Client: Which surface does this minibinder cover on the bacterial DUF2249 domain-containing protein?

Target: MNLLPQNAQEIEVVGATVPFYKYEENGVTFIQFDSSKAGHPEPMINAMSGLQTIQGDEKLIMLNSKPPMGLFPKIENEFDFEHEEIKPGLTRVVFSKKGQNTTDTNFNDTTCGGGSCSN

Starting binder: DDEEDYDDIWWKVWKLWNRLVRELVGDGRSRRRVLYEIFREVLRAFPEEERKSVREVLEKWIRRLA

Folding the sequences together gives this model.
């Protein structure tokens, strides 16, 4: 219980097989789940579901018995991840979206017809 | 390892699930029935010894829709 703030709110996450919780800490929104008591393939499935849910600078917290090494190569182009064993048999993984990619040019794309003249 | 190949299959099944959740209409009972029919076909893609654990995940997904 120390790993989840008392004010965390349970949220629905598509594809989840365990409960997911959302909370804010120092202006950062966290989405957290615990698959440490679940066996293959649930840790990977829940991580994928959580990664699809986070947006912007939100972070996904995965609590698991070990790092999901099979997942990391599949997502490393879109997400950063760090992991740490916080006690024997419990690993905390923190995922975040790579925020530098601006190839998504959805901002006011209809008004930029004349280049610099979008005045 | 074989576990890496197994994870690739689950990536595809997970994508299918997400698509079905967004596209299926109707009440919860009708959606669950359609999902069970589709997932019976999905199960045939797995070796028989793996089907129990696959079925458990699919059943958890379907129950959480209710």
């Amino acid at each position: 219980m120390n790993l989840l703030p008392q004010n965390a709110q349970e949220i629905e996450v598509v594809g989840a097989t365990v409960p997911f919780y959302k909370y804010e800490e120092n202006g950062v929104t966290f989405i957290q789940f615990d698959s440490s008591k679940a066996g293959h393939p649930e840790p990977m499935i829940n991580a994928m579901s959580g990664l699809q849910t986070i947006q912007g600078d939100e972070k996904l917290i995965m609590l698991n018995s070990k790092p999901p090494m099979g997942l990391f190569p599949k997502i490393e182009n879109e997400f950063d991840f760090e992991h740490e064993e916080i006690k024997p048999g419990l690993t905390r993984v923190v995922f975040s979206k790579k925020g530098q990619n601006t190839t998504d040019t959805n901002f006011n794309d209809t008004t930029c017809g004349g280049g610099s003249c979008s005045n | 390892d074989d576990e890496e190949d197994y994870d690739d299959i689950w990536w595809k099944v997970w994508k299918l699930w997400n698509r079905l959740v967004r596209e299926l209409v109707g009440d919860g009972r009708s959606r669950r029935r359609v999902l069970y029919e589709i997932f019976r076909e999905v199960l045939r893609a797995f070796p028989e010894e793996e089907r129990k654990s696959v079925r458990e995940v699919l059943e958890k997904w379907i129950r959480r829709l209710a």

Consultant: It covers a helical patch around the target's Ile45, Met48 and Gln52, plus loops carrying Val14 to Thr17, His40 and Pro41. All structures and outcomes here are computed, with no experiment behind them.

Client: I'll name swaps on the binder and contacts on the target. What about Glu3 to Ser, Trp10 to Tyr and Trp61 to Met? Glu3 grazes His40, Trp10 covers Pro41 and Ile45, and Trp61 meets Ile45 and hydrogen-bonds to Gly15's backbone.

Consultant: Predicted affinity rises sharply, making this the parent sequence, the base for further swaps. Tyr10 keeps Pro41, Met61 lies against Gly15 and Thr17, and the binder shifts, its Trp14 gaining Gly15 and Ile45. Smaller side chains may allow that reseating.

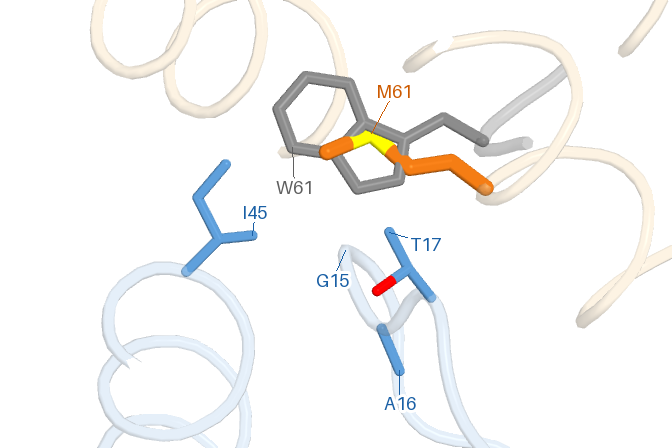
Trp61 to Met near target Gly15 and Thr17, with the old side chain gray, the new orange and the target blue. Only one of the repeated predictions is pictured each time, with dashes for its possible hydrogen bonds; the text follows the consensus of the predictions, so the two can differ.

Client: And Tyr10 to Arg, Trp14 to Phe and Leu65 to Val? Tyr10 touches Pro41, Trp14 spans Gly15 and the helical patch, and Leu65 meets Glu12 and Val14.

Consultant: Predicted affinity falls steeply, with no reliable placement. Phe cannot make Trp14's hydrogen bond to target Ser49, which may contribute.

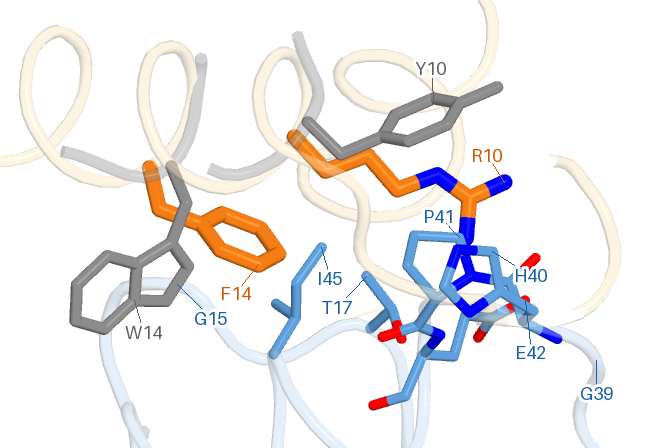
Trp14 to Phe and Tyr10 to Arg, overlaid on the parent's pose near target Pro41 and Ile45.

Client: Asp2 to Asn, Trp17 to Tyr and Met61 to Asn? Asp2 brushes Lys74, Trp17 skims Val14 and Gly15, and Met61 contacts Gly15 and Thr17.

Consultant: This candidate's predicted affinity falls far, and its position is uncertain. Short, polar Asn61 may cover the target loop poorly.

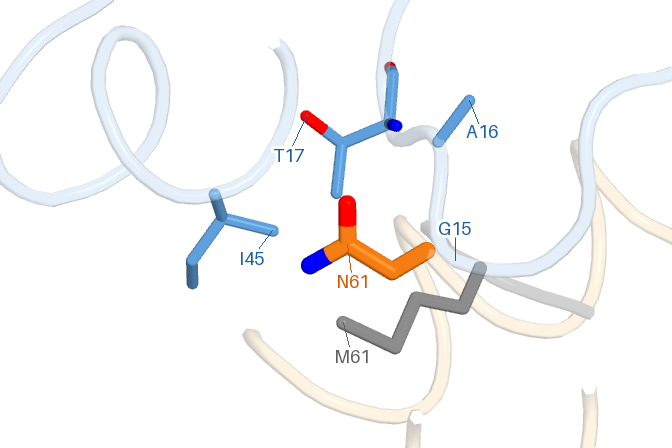
Met61 to Asn, overlaid on the parent's pose near target Gly15 and Thr17.

Client: What of Trp17 to Phe, Ser53 to Ala and Val57 to Leu? Only Trp17 reaches the target, lightly, at Val14 and Gly15.

Consultant: Predicted affinity rises, and all three carry forward. Phe17 settles against both residues, Leu57 reaches Pro41 and Ile45, and Ala53 stays clear. Fuller hydrophobic packing probably helps.

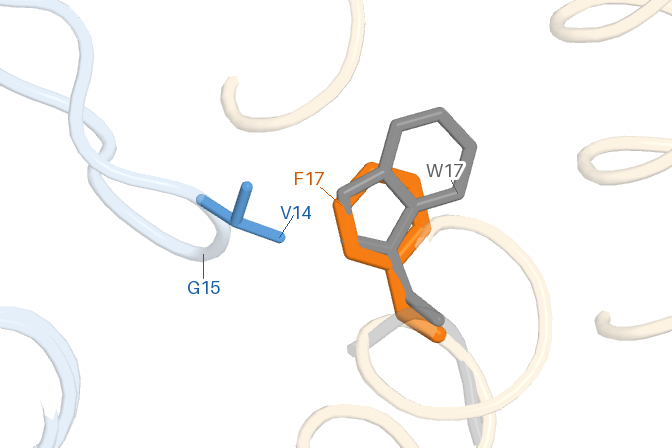
Trp17 to Phe beside target Val14 and Gly15.

Client: Trp11 to Asn, Arg22 to Lys and Leu57 to Glu? Trp11 covers Met44, Ile45 and Met48, Arg22 hydrogen-bonds to Gln52, and Leu57 touches Pro41 and Ile45.

Consultant: There is a large fall in predicted affinity, and no convincing complex. Asn and Glu likely suit that greasy surface badly.

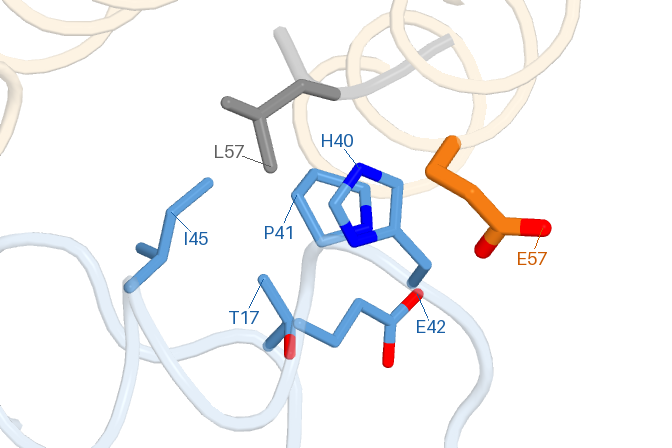
Leu57 to Glu near target Pro41, Glu42 and Ile45.

Client: How about Val21 to Ile and Arg31 to Lys? Val21 meets Val14, and Arg31 forms a salt bridge with Glu12.

Consultant: Predicted affinity falls sharply. Ile21 keeps its contact, but Lys31 hardly reaches Glu12. Arginine's longer, forked side chain may be needed, though Ile's extra bulk could also matter.

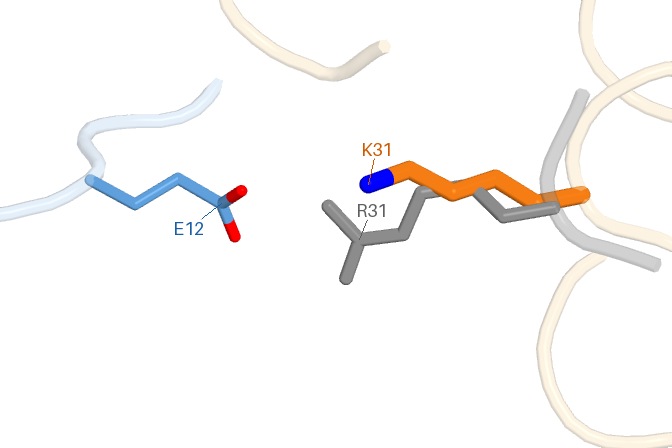
Arg31 to Lys beside target Glu12.

Client: Tyr10 to Phe and Asn18 to His? Tyr10 rests against His40 and Pro41, while Asn18 hydrogen-bonds to Gln52.

Consultant: Predicted affinity falls a long way. Yet Phe10 keeps both partners, and His18 touches Val14 and hydrogen-bonds to Ser49 and Gln52. The contacts don't explain this loss.

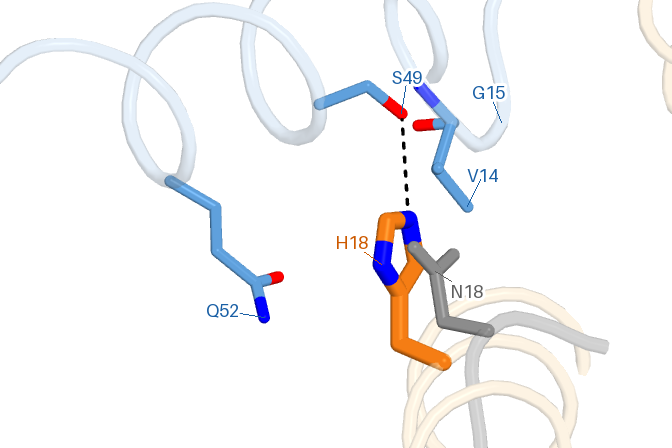
Asn18 to His near target Val14, Ser49 and Gln52.

Client: Phe17 to Trp, Leu57 to Phe and Met61 to Gln? Phe17 covers Val14 and Gly15, Leu57 meets Pro41 and Ile45, and Met61 touches Gly15.

Consultant: The candidate suffers a steep fall in predicted affinity and lacks a dependable pose. Larger rings may crowd the interface, or Gln may be too polar.

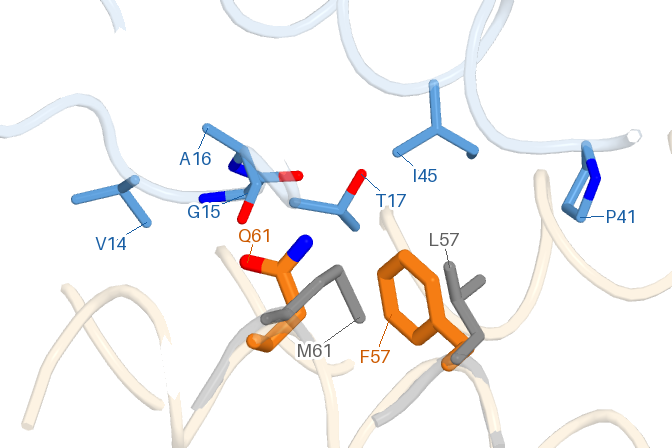
Leu57 to Phe and Met61 to Gln, overlaid on the parent's pose near target Gly15, Pro41 and Ile45.

Client: And Met61 to Gln with Asp8 to Ala and Val21 to Ala? Met61 meets Gly15, Asp8 has no stable partner, and Val21 touches Val14.

Consultant: Again predicted affinity falls heavily, leaving the placement unresolved. Thinner hydrophobic cover over the loop is plausible, but Gln61 is never tried alone.

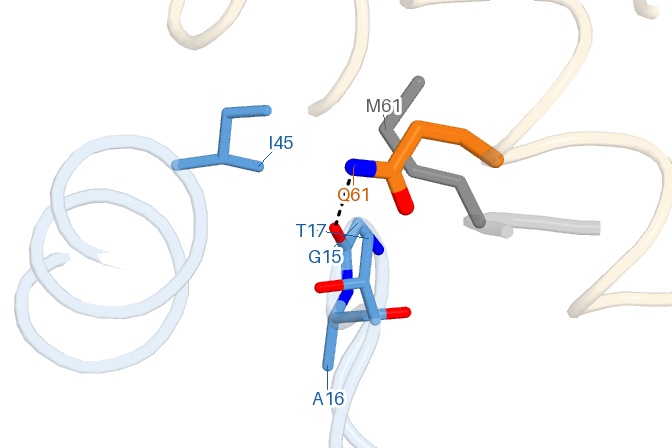
Met61 to Gln near target Gly15 and Thr17.

Client: Tyr6 to Gln and Tyr10 to Leu? Both tyrosines touch His40, and Tyr10 also meets Pro41.

Consultant: Predicted affinity falls greatly, with no clear binding mode. Aromatic rings stack well on proline, so losing Tyr10 may hurt.

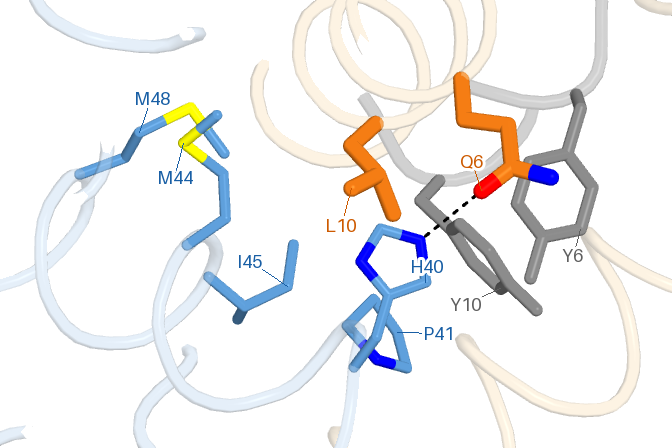
Tyr10 to Leu and Tyr6 to Gln near target His40 and Pro41.

Client: What about Asp7 to Asn and Arg64 to Leu? Asp7 grazes His40; Arg64 pairs with Glu10 and lies along Ala16 to Pro19.

Consultant: A sharp fall in predicted affinity follows, and no trustworthy pose emerges. Leu lacks arginine's charge and reach, a likely cost.

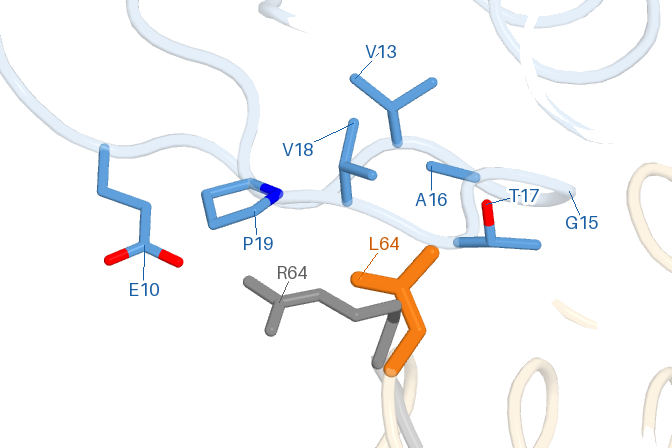
Arg64 to Leu, overlaid on the parent's pose near target Glu10 and Ala16 to Pro19.

Client: Asp2 to Asn and Trp11 to Phe? Asp2 has no lasting contact, while Trp11 covers Met44, Ile45 and Met48.

Consultant: Predicted affinity rises, giving a new parent sequence. Phe11 keeps only Met48, but the binder's Tyr6 gains Met44 and its Asp5 backbone hydrogen-bonds to His40. The smaller ring may let them approach.

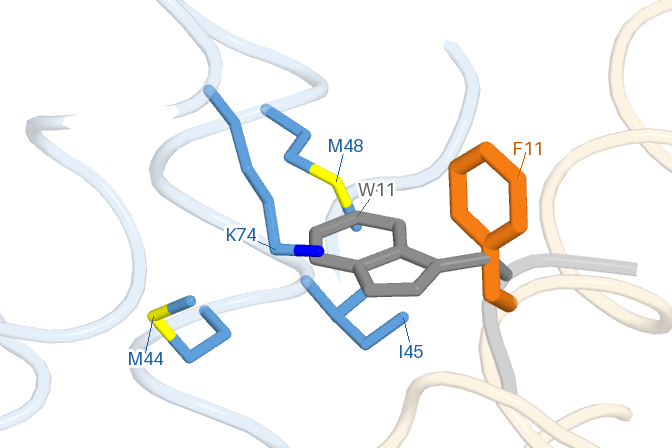
Trp11 to Phe near target Met44, Ile45 and Met48.

Client: Asp5 to Arg and Trp14 to His? Asp5 holds His40, and Trp14 contacts Ile45, Met48, Ser49 and Gln52.

Consultant: Here predicted affinity falls steeply. The binder shifts, Arg5 loses His40, and His14 keeps the Ser49 hydrogen bond but loses Gln52. That bond alone seems insufficient.

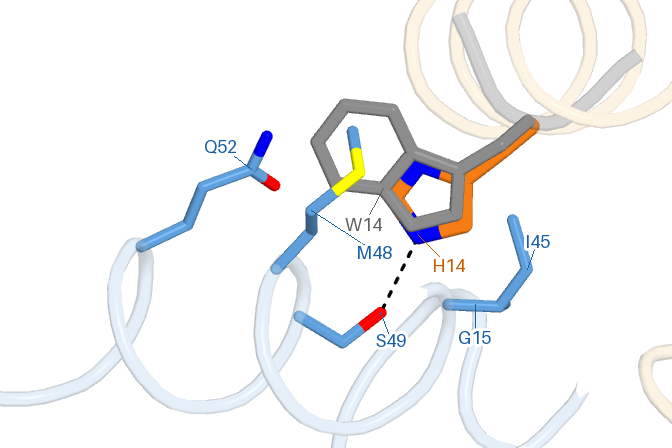
Trp14 to His near target Met48, Ser49 and Gln52.

Client: Tyr6 to Leu, Val25 to Leu and Glu50 to Phe? Only Tyr6 has steady contacts, with Met44 and Lys74.

Consultant: Predicted affinity rises, and this candidate becomes the parent sequence. None of the new side chains holds the target. The pose shifts, with binder Asp7 replacing Asp5 in hydrogen-bonding to His40, but the cause of the gain is unclear.

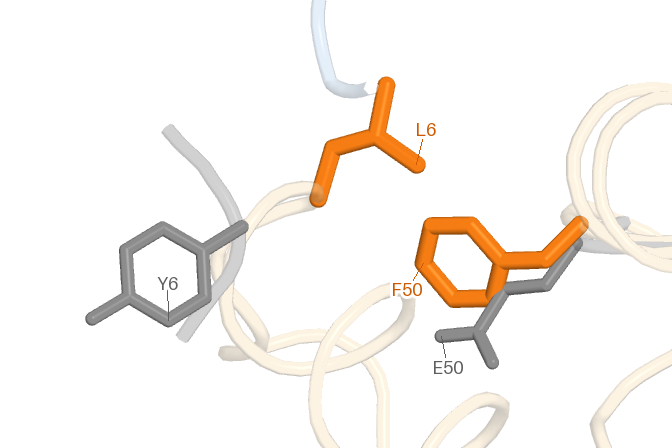
Tyr6 to Leu and Glu50 to Phe, with the old binder overlaid on the new pose and no target residue close enough to draw.

Client: Trp14 to Asn, Asn18 to Lys and Arg64 to His? They respectively cover the helical patch, bond to Gln52 and pair with Glu10.

Consultant: Predicted affinity falls drastically, without a credible pose. Disturbing three anchors together is probably too much.

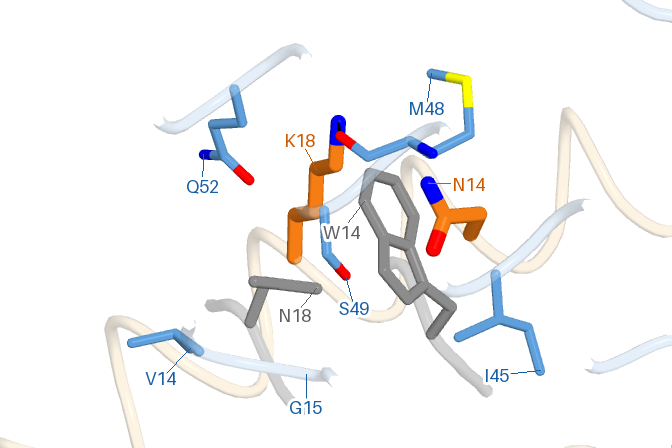
Trp14 to Asn and Asn18 to Lys near target Ser49 and Gln52.

Client: Trp14 to Arg, Lys15 to Glu and Arg63 to Glu? Only Trp14 engages the target, at Gly15 and the helical patch.

Consultant: Predicted affinity falls. Arg14 keeps Ile45 and Met48 and hydrogen-bonds to Gln52, but loses Gly15 and Ser49. Its long chain may only partly replace the ring.

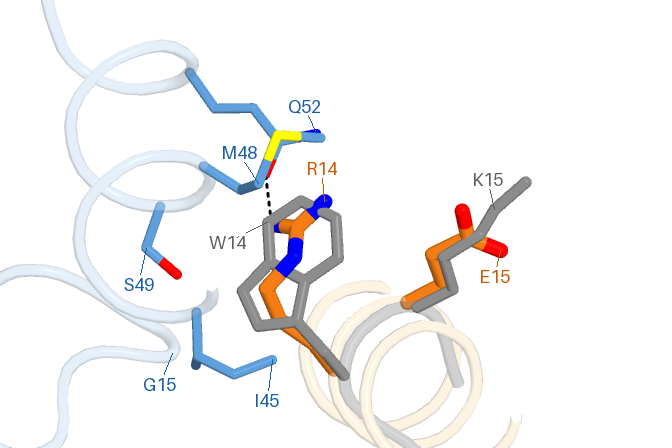
Trp14 to Arg and Lys15 to Glu near target Ile45, Met48 and Gln52.

Client: Which candidate is best overall?

Consultant: The one that introduces Leu6, Leu25 and Phe50, with predicted affinity far above the start.

Its sequence: DNSEDLDDIYFKVWKLFNRLVRELLGDGRSRRRVLYEIFREVLRAFPEEFRKAVRELLEKMIRRLA

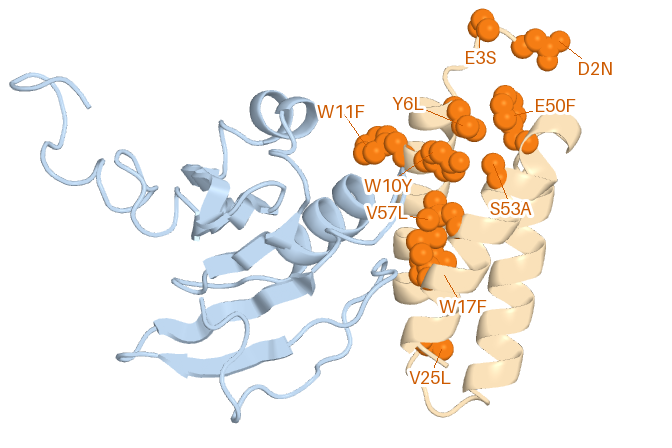
The final complex, with the target pale blue, the binder pale orange and side chains changed from the start as orange spheres.

Client: What does this target want from a binder?

Consultant: The predictions favor a hydrophobic center: binder Trp14 across the helical patch and bonded to Ser49, Tyr10 on Pro41, Phe11 on Met48 and Leu57 on Ile45. Binder Phe17, Val21, Met61 and Leu65 cover the target's Val14 and Gly15. Bigger isn't always better, since four starting tryptophans give way to smaller residues.

Around that center, they favor binder Arg31 and Arg64 pairing with target Glu12 and Glu10, Lys60 with Glu42, and Asn18 hydrogen-bonding to Gln52. They argue against replacing Trp14, shortening those arginines, or putting polar side chains at binder positions 11, 57 and 61. Because every candidate combines swaps, each single-position preference remains an inference.